Client: The target is a MarR family transcriptional regulator from Actinomycetes: MTETRSLEPEEWEFWDTWMRAQRLLTRELERGLQRACDISKAEFSVLVTLWQAAGREMRVGELSESLDWDKSRVSHQLTRMEKRGFVKRTQYGADGRRAGIGLTAEGRRAAQSAVLVHGGNIRRHFLDSLTPEQASVIRAWSEQAVDSLDPHRGETAGDDAVRQGAER

The starting design is an 84-residue minibinder: SKSREEGLEEYLFENPDAAKVLIEDIGEELGYGGKFEELLDSMDSEQLVAFYKELMESADEEEKEKADNAFDMLFDDVMKYDVQ

The predicted pose of the binder on its target:
Amino acid sequence: MTETRSLEPEEWEFWDTWMRAQRLLTRELERGLQRACDISKAEFSVLVTLWQAAGREMRVGELSESLDWDKSRVSHQLTRMEKRGFVKRTQYGADGRRAGIGLTAEGRRAAQSAVLVHGGNIRRHFLDSLTPEQASVIRAWSEQAVDSLDPHRGETAGDDAVRQGAER
Amino acid sequence: SKSREEGLEEYLFENPDAAKVLIEDIGEELGYGGKFEELLDSMDSEQLVAFYKELMESADEEEKEKADNAFDMLFDDVMKYDVQ
């Protein structure tokens, strides 16, 4: 007999509603990028990840790890994005033998446009729908969840590789 | 699709503090450091966007290239969080 009790029907209904709300919001944000920027979520993920990298470039293997994509998926995505002019293959490392990938000037502009559109849609579809009381409770719960579940809590430069005063 | 400029103007209109910072950073890159601060504090969102547009329209190609650094700073700030 496990000590963990099954959820009550009302708790399952709440979980289902929460999950459905999250999925619908995510889908709407992806549609917004496609409509306004002609950019998929996968393209957006690559653009933002490269923007945040030092020099707007990184090793292809590091990109694969950061996105949590297998090498085949990364390779196909990068090939498509090269054809669109968003990224370019680079020579990475002292001897130039390691595969690198970086943003082109057009890729930098695409990242800028996409993040502005995405932020506006987060405001439109998520933030604007909240009363001040709802926003306060959701913020508090979100912070509690991060503190409880993030294995890197207390480390400001954890898994997302966001710089914290470090030179890149 | 919406151009970067159209999206940026809408963003600046909705975020006047970011507009002030961007305009001040452009001014710093162009050698006008510190000269806009009091002027910008008196402007509303519509005025800030109009000022930004006139500043960029009057800039030559060399000045526009220098302004790229100000845009990089703005978007580094925007993207310092998990924006996805």

Consultant: Every structure and outcome here comes from a computational prediction, with no binding measured.

Client: The first round puts tyrosine in place of the binder's terminal Gln84, which touches target Phe44, hydrogen-bonds to Ser45, and reaches Lys41 and His118 through backbone hydrogen bonds. Does the variant bind more tightly?

Consultant: No, it is predicted to bind about as tightly. Tyrosine hydrogen-bonds to target Ser45, Thr49 and His118 but lets go of Lys41, while binder Val83 takes over the contact with target Phe44. The gains may offset the losses. The starting design remains the template, the best so far and the base for further swaps.

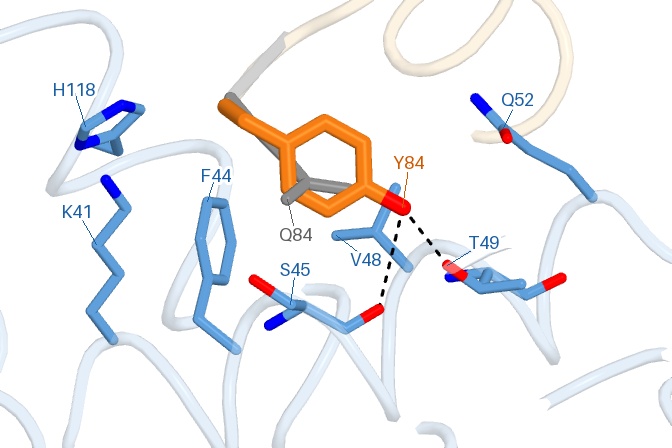
Tyrosine in place of Gln84 near target Ser45, Thr49 and His118, with the old side chain gray, the new one orange and target residues blue. Only one of the repeated predictions is pictured each time, with dashes for its possible hydrogen bonds; the text counts only contacts that most of the models share.

Client: Next come lysine in place of Glu14, which forms a salt bridge with target Arg123, and leucine in place of Asp76, which pairs with target Arg56 and hydrogen-bonds to Trp51. Is this a downgrade?

Consultant: Yes, a large predicted downgrade, with no reliable placement of the binder. Both swaps remove a negative charge facing an arginine, a plausible cause, but their effects cannot be separated.

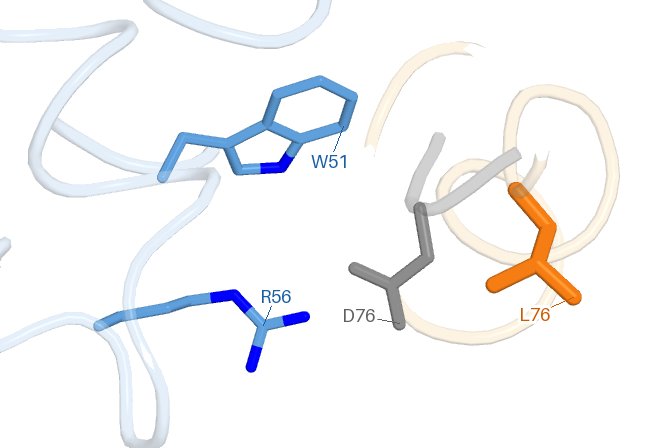
Leucine in place of Asp76, with target Trp51 and Arg56.

Client: I only have budget for variants that improve binding. Does isoleucine in place of Val78, which rests against target Val115, qualify?

Consultant: It qualifies; predicted binding goes up. Isoleucine meets the same valine, and its extra carbon probably fills out that hydrophobic contact. Ile78 joins the template.

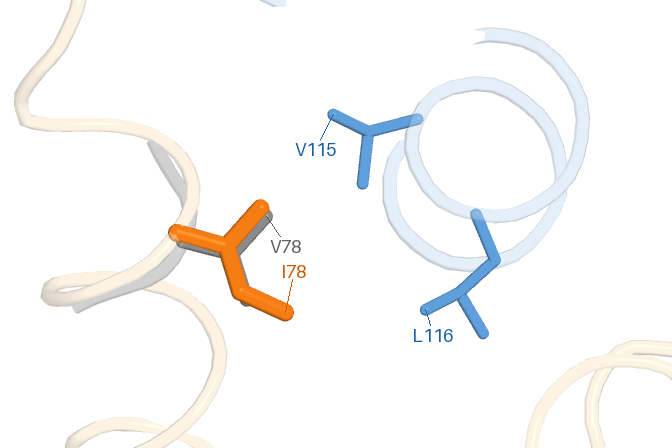
Isoleucine in place of Val78, beside target Val115 and Leu116.

Client: Binder Asn69 has no lasting contact with the target. Does glutamate in its place leave binding unchanged?

Consultant: Yes, essentially unchanged in the prediction. Glutamate finds no steady partner either, which likely explains why the added charge matters little. The template keeps Asn69.

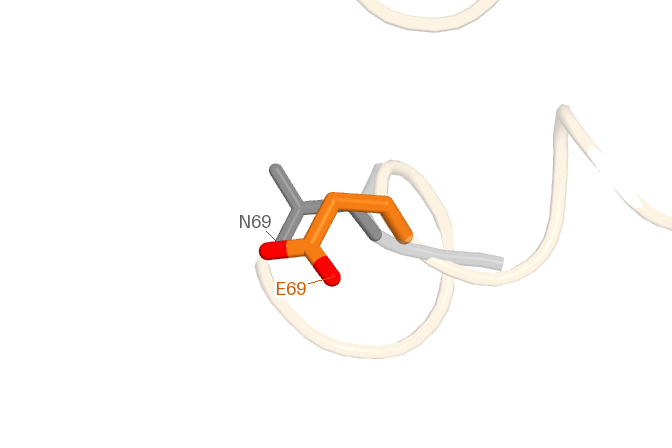
Glutamate in place of Asn69, with no target residue close enough to draw.

Client: Binder Asp72 makes a salt bridge with target Arg108. Is tryptophan in its place tolerated without loss of affinity?

Consultant: No, predicted affinity falls sharply, and the complex is too uncertain to show new contacts. Tryptophan cannot supply the negative charge, and its bulk may also crowd the interface.

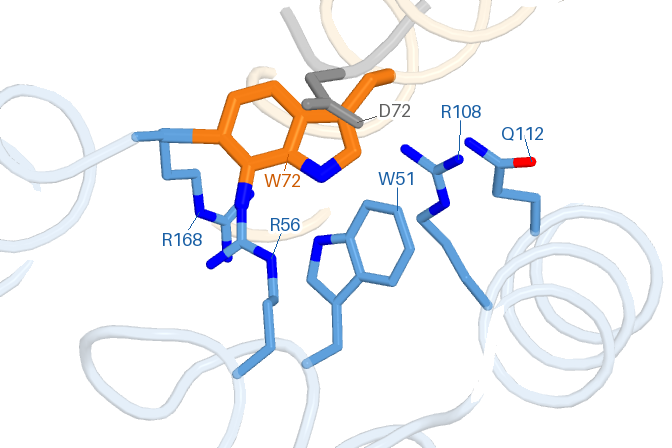
Tryptophan in place of Asp72, with target Trp51, Arg108 and Gln112.

Client: This round has alanine in place of Ile78, which touches target Val115, and isoleucine in place of Tyr81, which grazes target Gln52. Does it bind more tightly than the template?

Consultant: No, it is predicted to bind far less tightly, and no dependable arrangement emerges. Alanine may be too short to cover target Val115, consistent with isoleucine outdoing valine there. However, the loss of the ring at binder position 81 could also be responsible.

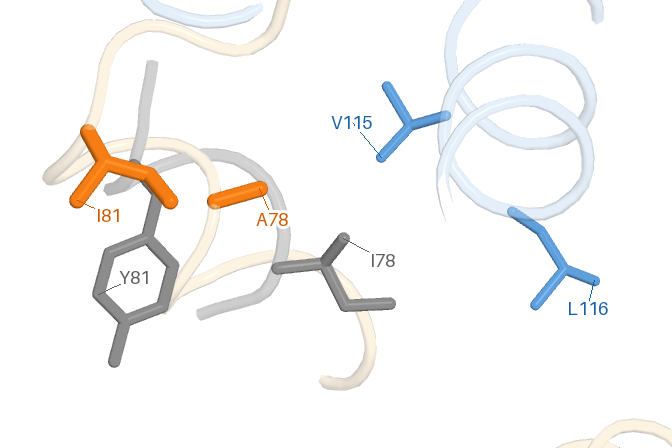
Alanine in place of Ile78 and isoleucine in place of Tyr81, with target Val115 and Leu116.

Client: Binder Phe75 nestles among target Trp51, Gln112, Val115 and Leu116. Should asparagine in its place be considered a downgrade?

Consultant: Yes, a severe one in the prediction, which leaves the binder's position unresolved. A small polar amide is presumably a poor substitute for a ring covering this largely hydrophobic patch. Phe75 stays.

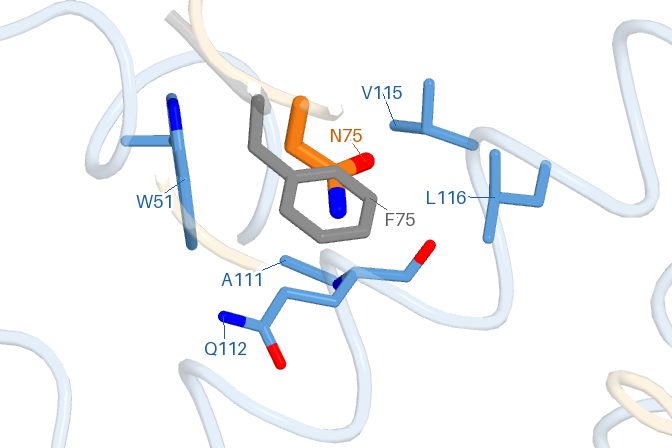
Asparagine in place of Phe75, with target Trp51, Gln112, Val115 and Leu116.

Client: What about glutamate in place of Asp76, the partner of target Trp51 and Arg56? Does that earn a share of my budget?

Consultant: It doesn't; computed binding goes down. Glutamate keeps the salt bridge to target Arg56 but loses the hydrogen bond to Trp51. The charge is the same, so the shorter aspartate seems to hold its carboxylate where it can serve both partners.

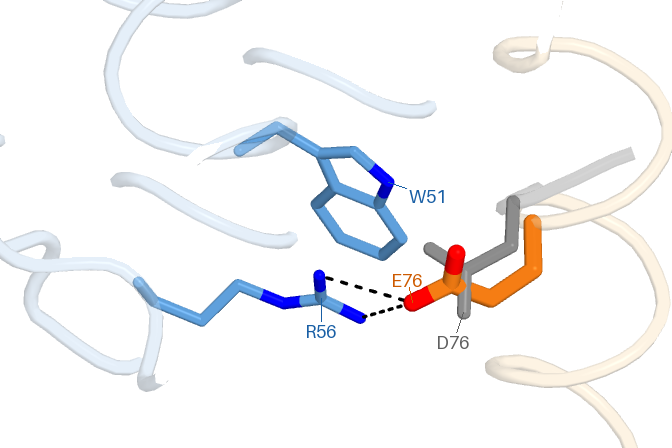
Glutamate in place of Asp76, beside target Trp51 and Arg56.

Client: In the binder's first helix, take phenylalanine in place of Arg4 and leucine in place of Gly7. The arginine hydrogen-bonds to target Gln112 and touches Ser113, while the glycine just brushes target Leu116. Is binding unchanged?

Consultant: No, predicted binding goes up. Phe4 lies against target Arg109 and Gln112, and Leu7 against target Ser113, Leu116 and Val117, although binder Gln84 loses its backbone bond to target Lys41. Burying more nonpolar surface probably helps, and leucine favors a helix more than glycine does. Neither swap can take the credit alone, and both enter the template.

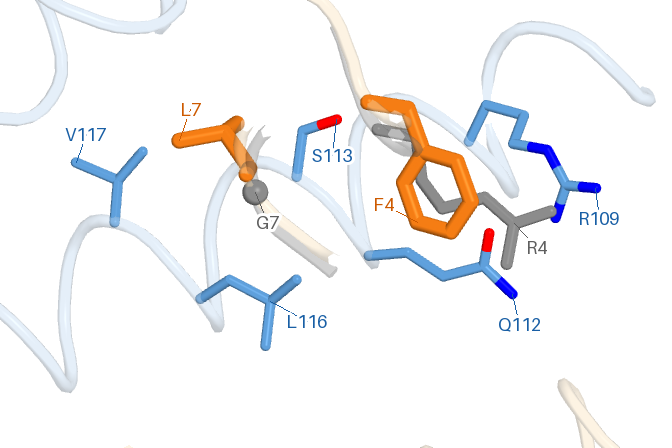
Phenylalanine in place of Arg4 and leucine in place of Gly7, with target Arg109, Gln112, Ser113, Leu116 and Val117.

Client: Is phenylalanine in place of that Leu7, on target Ser113, Leu116 and Val117, tolerated without loss of affinity?

Consultant: No, modelled affinity drops. The ring keeps target Leu116 and Val117 but trades Ser113 for Ala36, which binder Ser1 stops touching. Leucine's smaller, branched shape may simply fit this surface better.

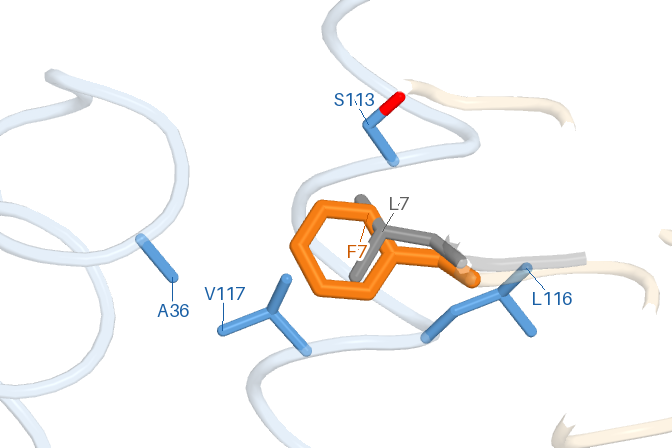
Phenylalanine in place of Leu7, with target Ala36, Ser113, Leu116 and Val117.

Client: Now consider tryptophan in place of Leu7, on that same surface, with asparagine in place of Phe75, the ring against target Trp51, Gln112, Val115 and Leu116. Is binding tighter?

Consultant: No, it is expected to be much weaker, and the new contacts cannot be trusted. The asparagine was very damaging by itself and could account for this, so the round says little about tryptophan.

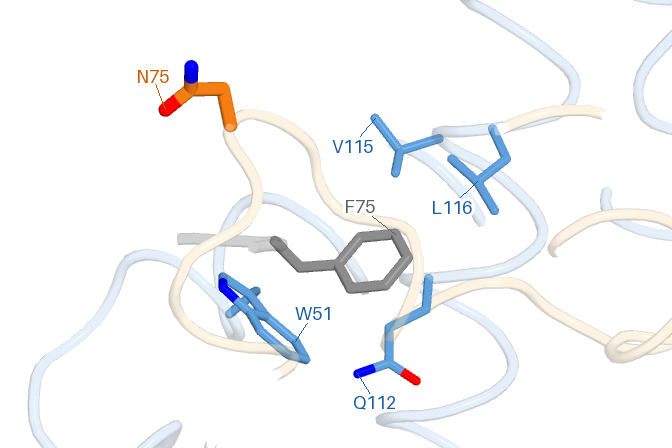
Asparagine in place of Phe75, with the variant laid onto the earlier design's pose beside target Trp51, Gln112, Val115 and Leu116.

Client: Would proline in place of Asp72, the salt-bridge partner of target Arg108, count as a downgrade?

Consultant: Yes, a predicted downgrade. Proline touches target Trp51, and binder Gln84 regains its backbone bond to target Lys41, but the salt bridge is gone. Both proline and tryptophan remove the acid here, which suggests that the charge matters. Proline may also strain the binder's fifth helix, where it sits.

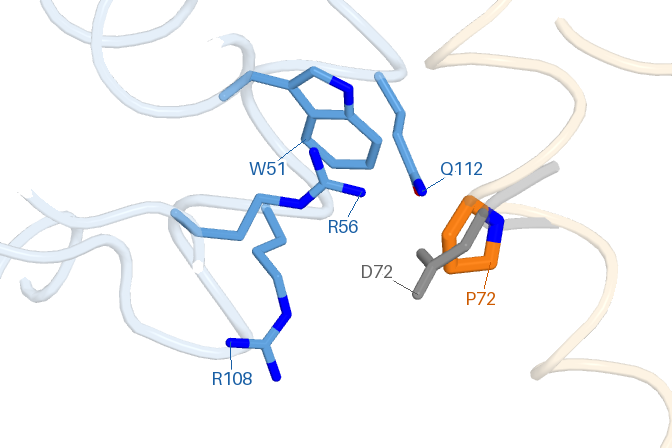
Proline in place of Asp72, with target Trp51, Arg56, Arg108 and Gln112.

Client: Next door, binder Phe71 only skims target Gln112. Does isoleucine in its place qualify for my budget?

Consultant: It qualifies; modelled binding rises, and Ile71 goes into the template. Isoleucine itself makes only glancing contact with target Arg109 and Gln112. Binder Asp72 now touches target Trp51 and hydrogen-bonds to Gln112, while binder Phe75 and Val83 lose target Val115, and binder Ser1 loses target Ala36. The helix may settle more favorably, but these mixed changes give no clear explanation.

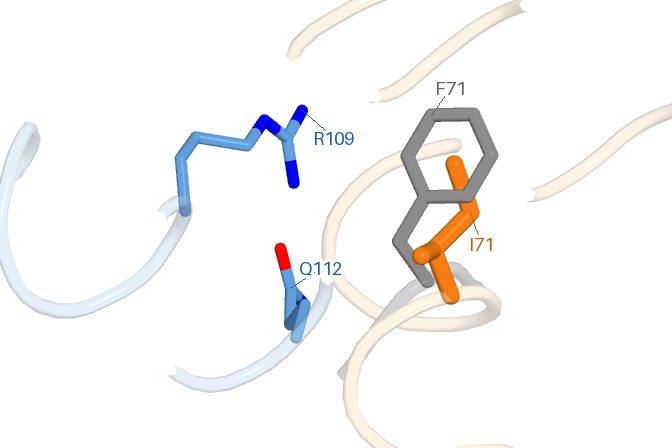
Isoleucine in place of Phe71, near target Arg109 and Gln112.

Client: Binder Gln84 now touches target Phe44 and hydrogen-bonds to Ser45 and, through the backbone, His118. Does histidine in its place leave binding unchanged?

Consultant: Yes, predicted binding is about level. Histidine rests on target Ser45 and Val48 and keeps the His118 bond, while binder Val83 picks up target Phe44. As with tyrosine, the surviving backbone bond may matter more than the side chain. Gln84 stays.

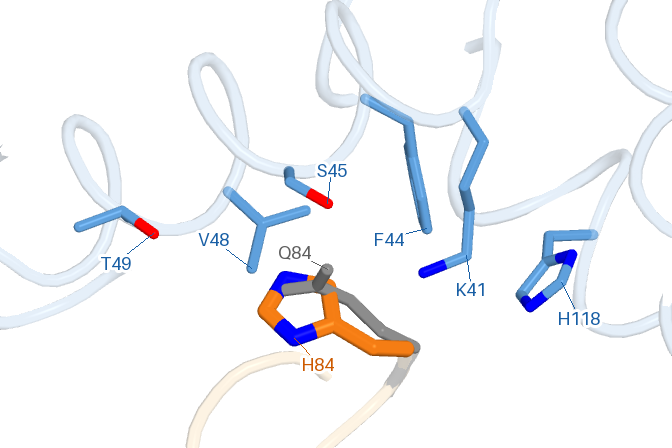
Histidine in place of Gln84, with target Phe44, Ser45, Val48 and His118.

Client: In the binder's tail, Tyr81 makes a backbone hydrogen bond to target Gln52. Is phenylalanine in its place tolerated?

Consultant: Yes, with computed affinity essentially unchanged. Only a faint contact with target Gln52 remains, so neither that bond nor the tyrosine hydroxyl appears essential. The template keeps Tyr81.

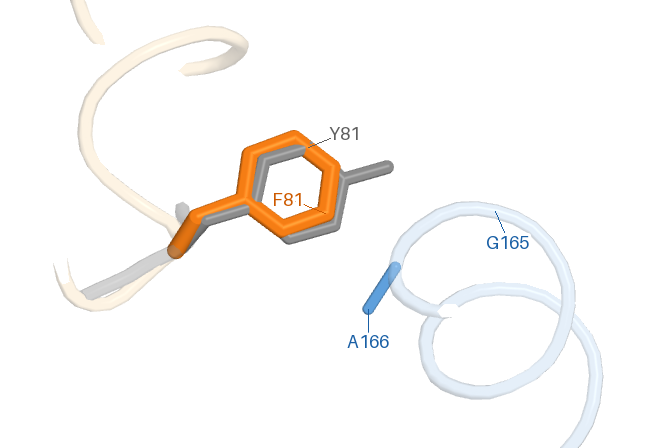
Phenylalanine in place of Tyr81, near target Gly165 and Ala166.

Client: Binder Asp68 forms salt bridges with target Arg108 and Arg109. Does asparagine in its place give tighter binding?

Consultant: No, predicted binding is about as tight, so Asp68 stays. Asparagine hydrogen-bonds to target Arg109, which may be compensation enough. A salt bridge in a structure does not always add much over a neutral polar contact.

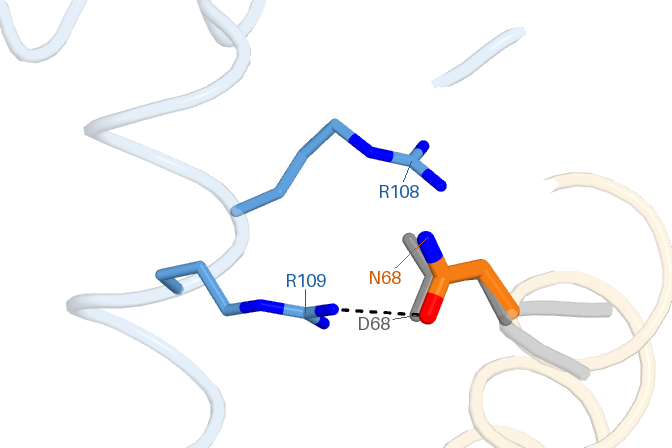
Asparagine in place of Asp68, beside target Arg108 and Arg109.

Client: Is proline in place of Glu61, which has no consistent target contact, a downgrade?

Consultant: No, the prediction makes it a lateral move, and it is not carried forward. Proline makes no steady contact either. It sits early in the fifth helix, where its rigid ring is probably easier to accommodate than at binder position 72.

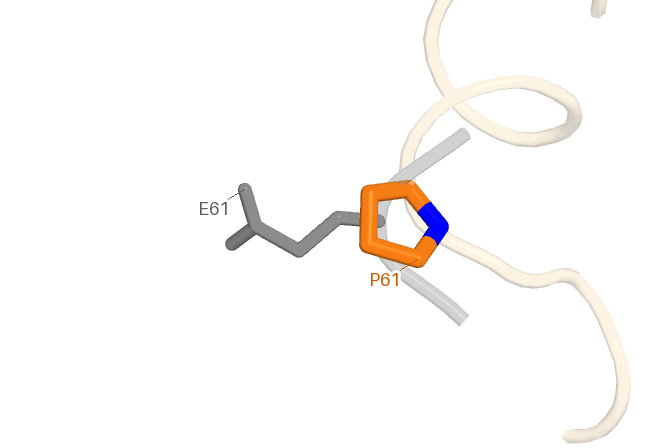
Proline in place of Glu61, with no target residue near enough to show.

Client: Which design comes out best overall?

Consultant: The one carrying Phe4, Leu7, Ile71 and Ile78, which is predicted to bind far better than the start: SKSFEELLEEYLFENPDAAKVLIEDIGEELGYGGKFEELLDSMDSEQLVAFYKELMESADEEEKEKADNAIDMLFDDIMKYDVQ

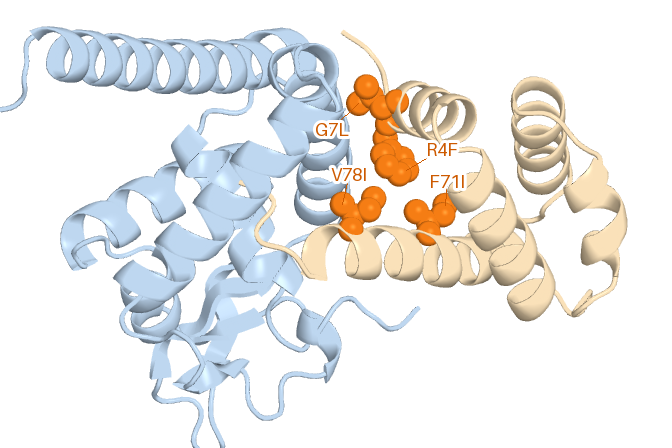
The whole final complex, with the target pale blue, the binder pale orange and side chains that differ from the start as orange spheres.

Client: What does this target want from a binder?

Consultant: The predictions favor hydrophobic cover for the target surface around Val48, Trp51, Val115, Leu116 and Val117. On the binder's fifth helix, that means an aromatic ring at 75 and isoleucine over valine at 78, with isoleucine also preferred at 71 for less obvious reasons. On its first helix, they favor Phe4 together with a medium-sized, branched Leu7. Binder Tyr11, Met79 and Val83 also touch this surface, though no round tests them.

Alongside that patch, they favor aspartates at binder positions 72 and 76, facing target Arg108 and Arg56. They argue against removing those acids, lengthening the one at 76, putting a small polar residue at 75 or placing a bulky ring at 7. Binder positions 61, 68, 69 and 84 accept the swaps tried, as 81 accepts phenylalanine, but none of these brings a predicted gain.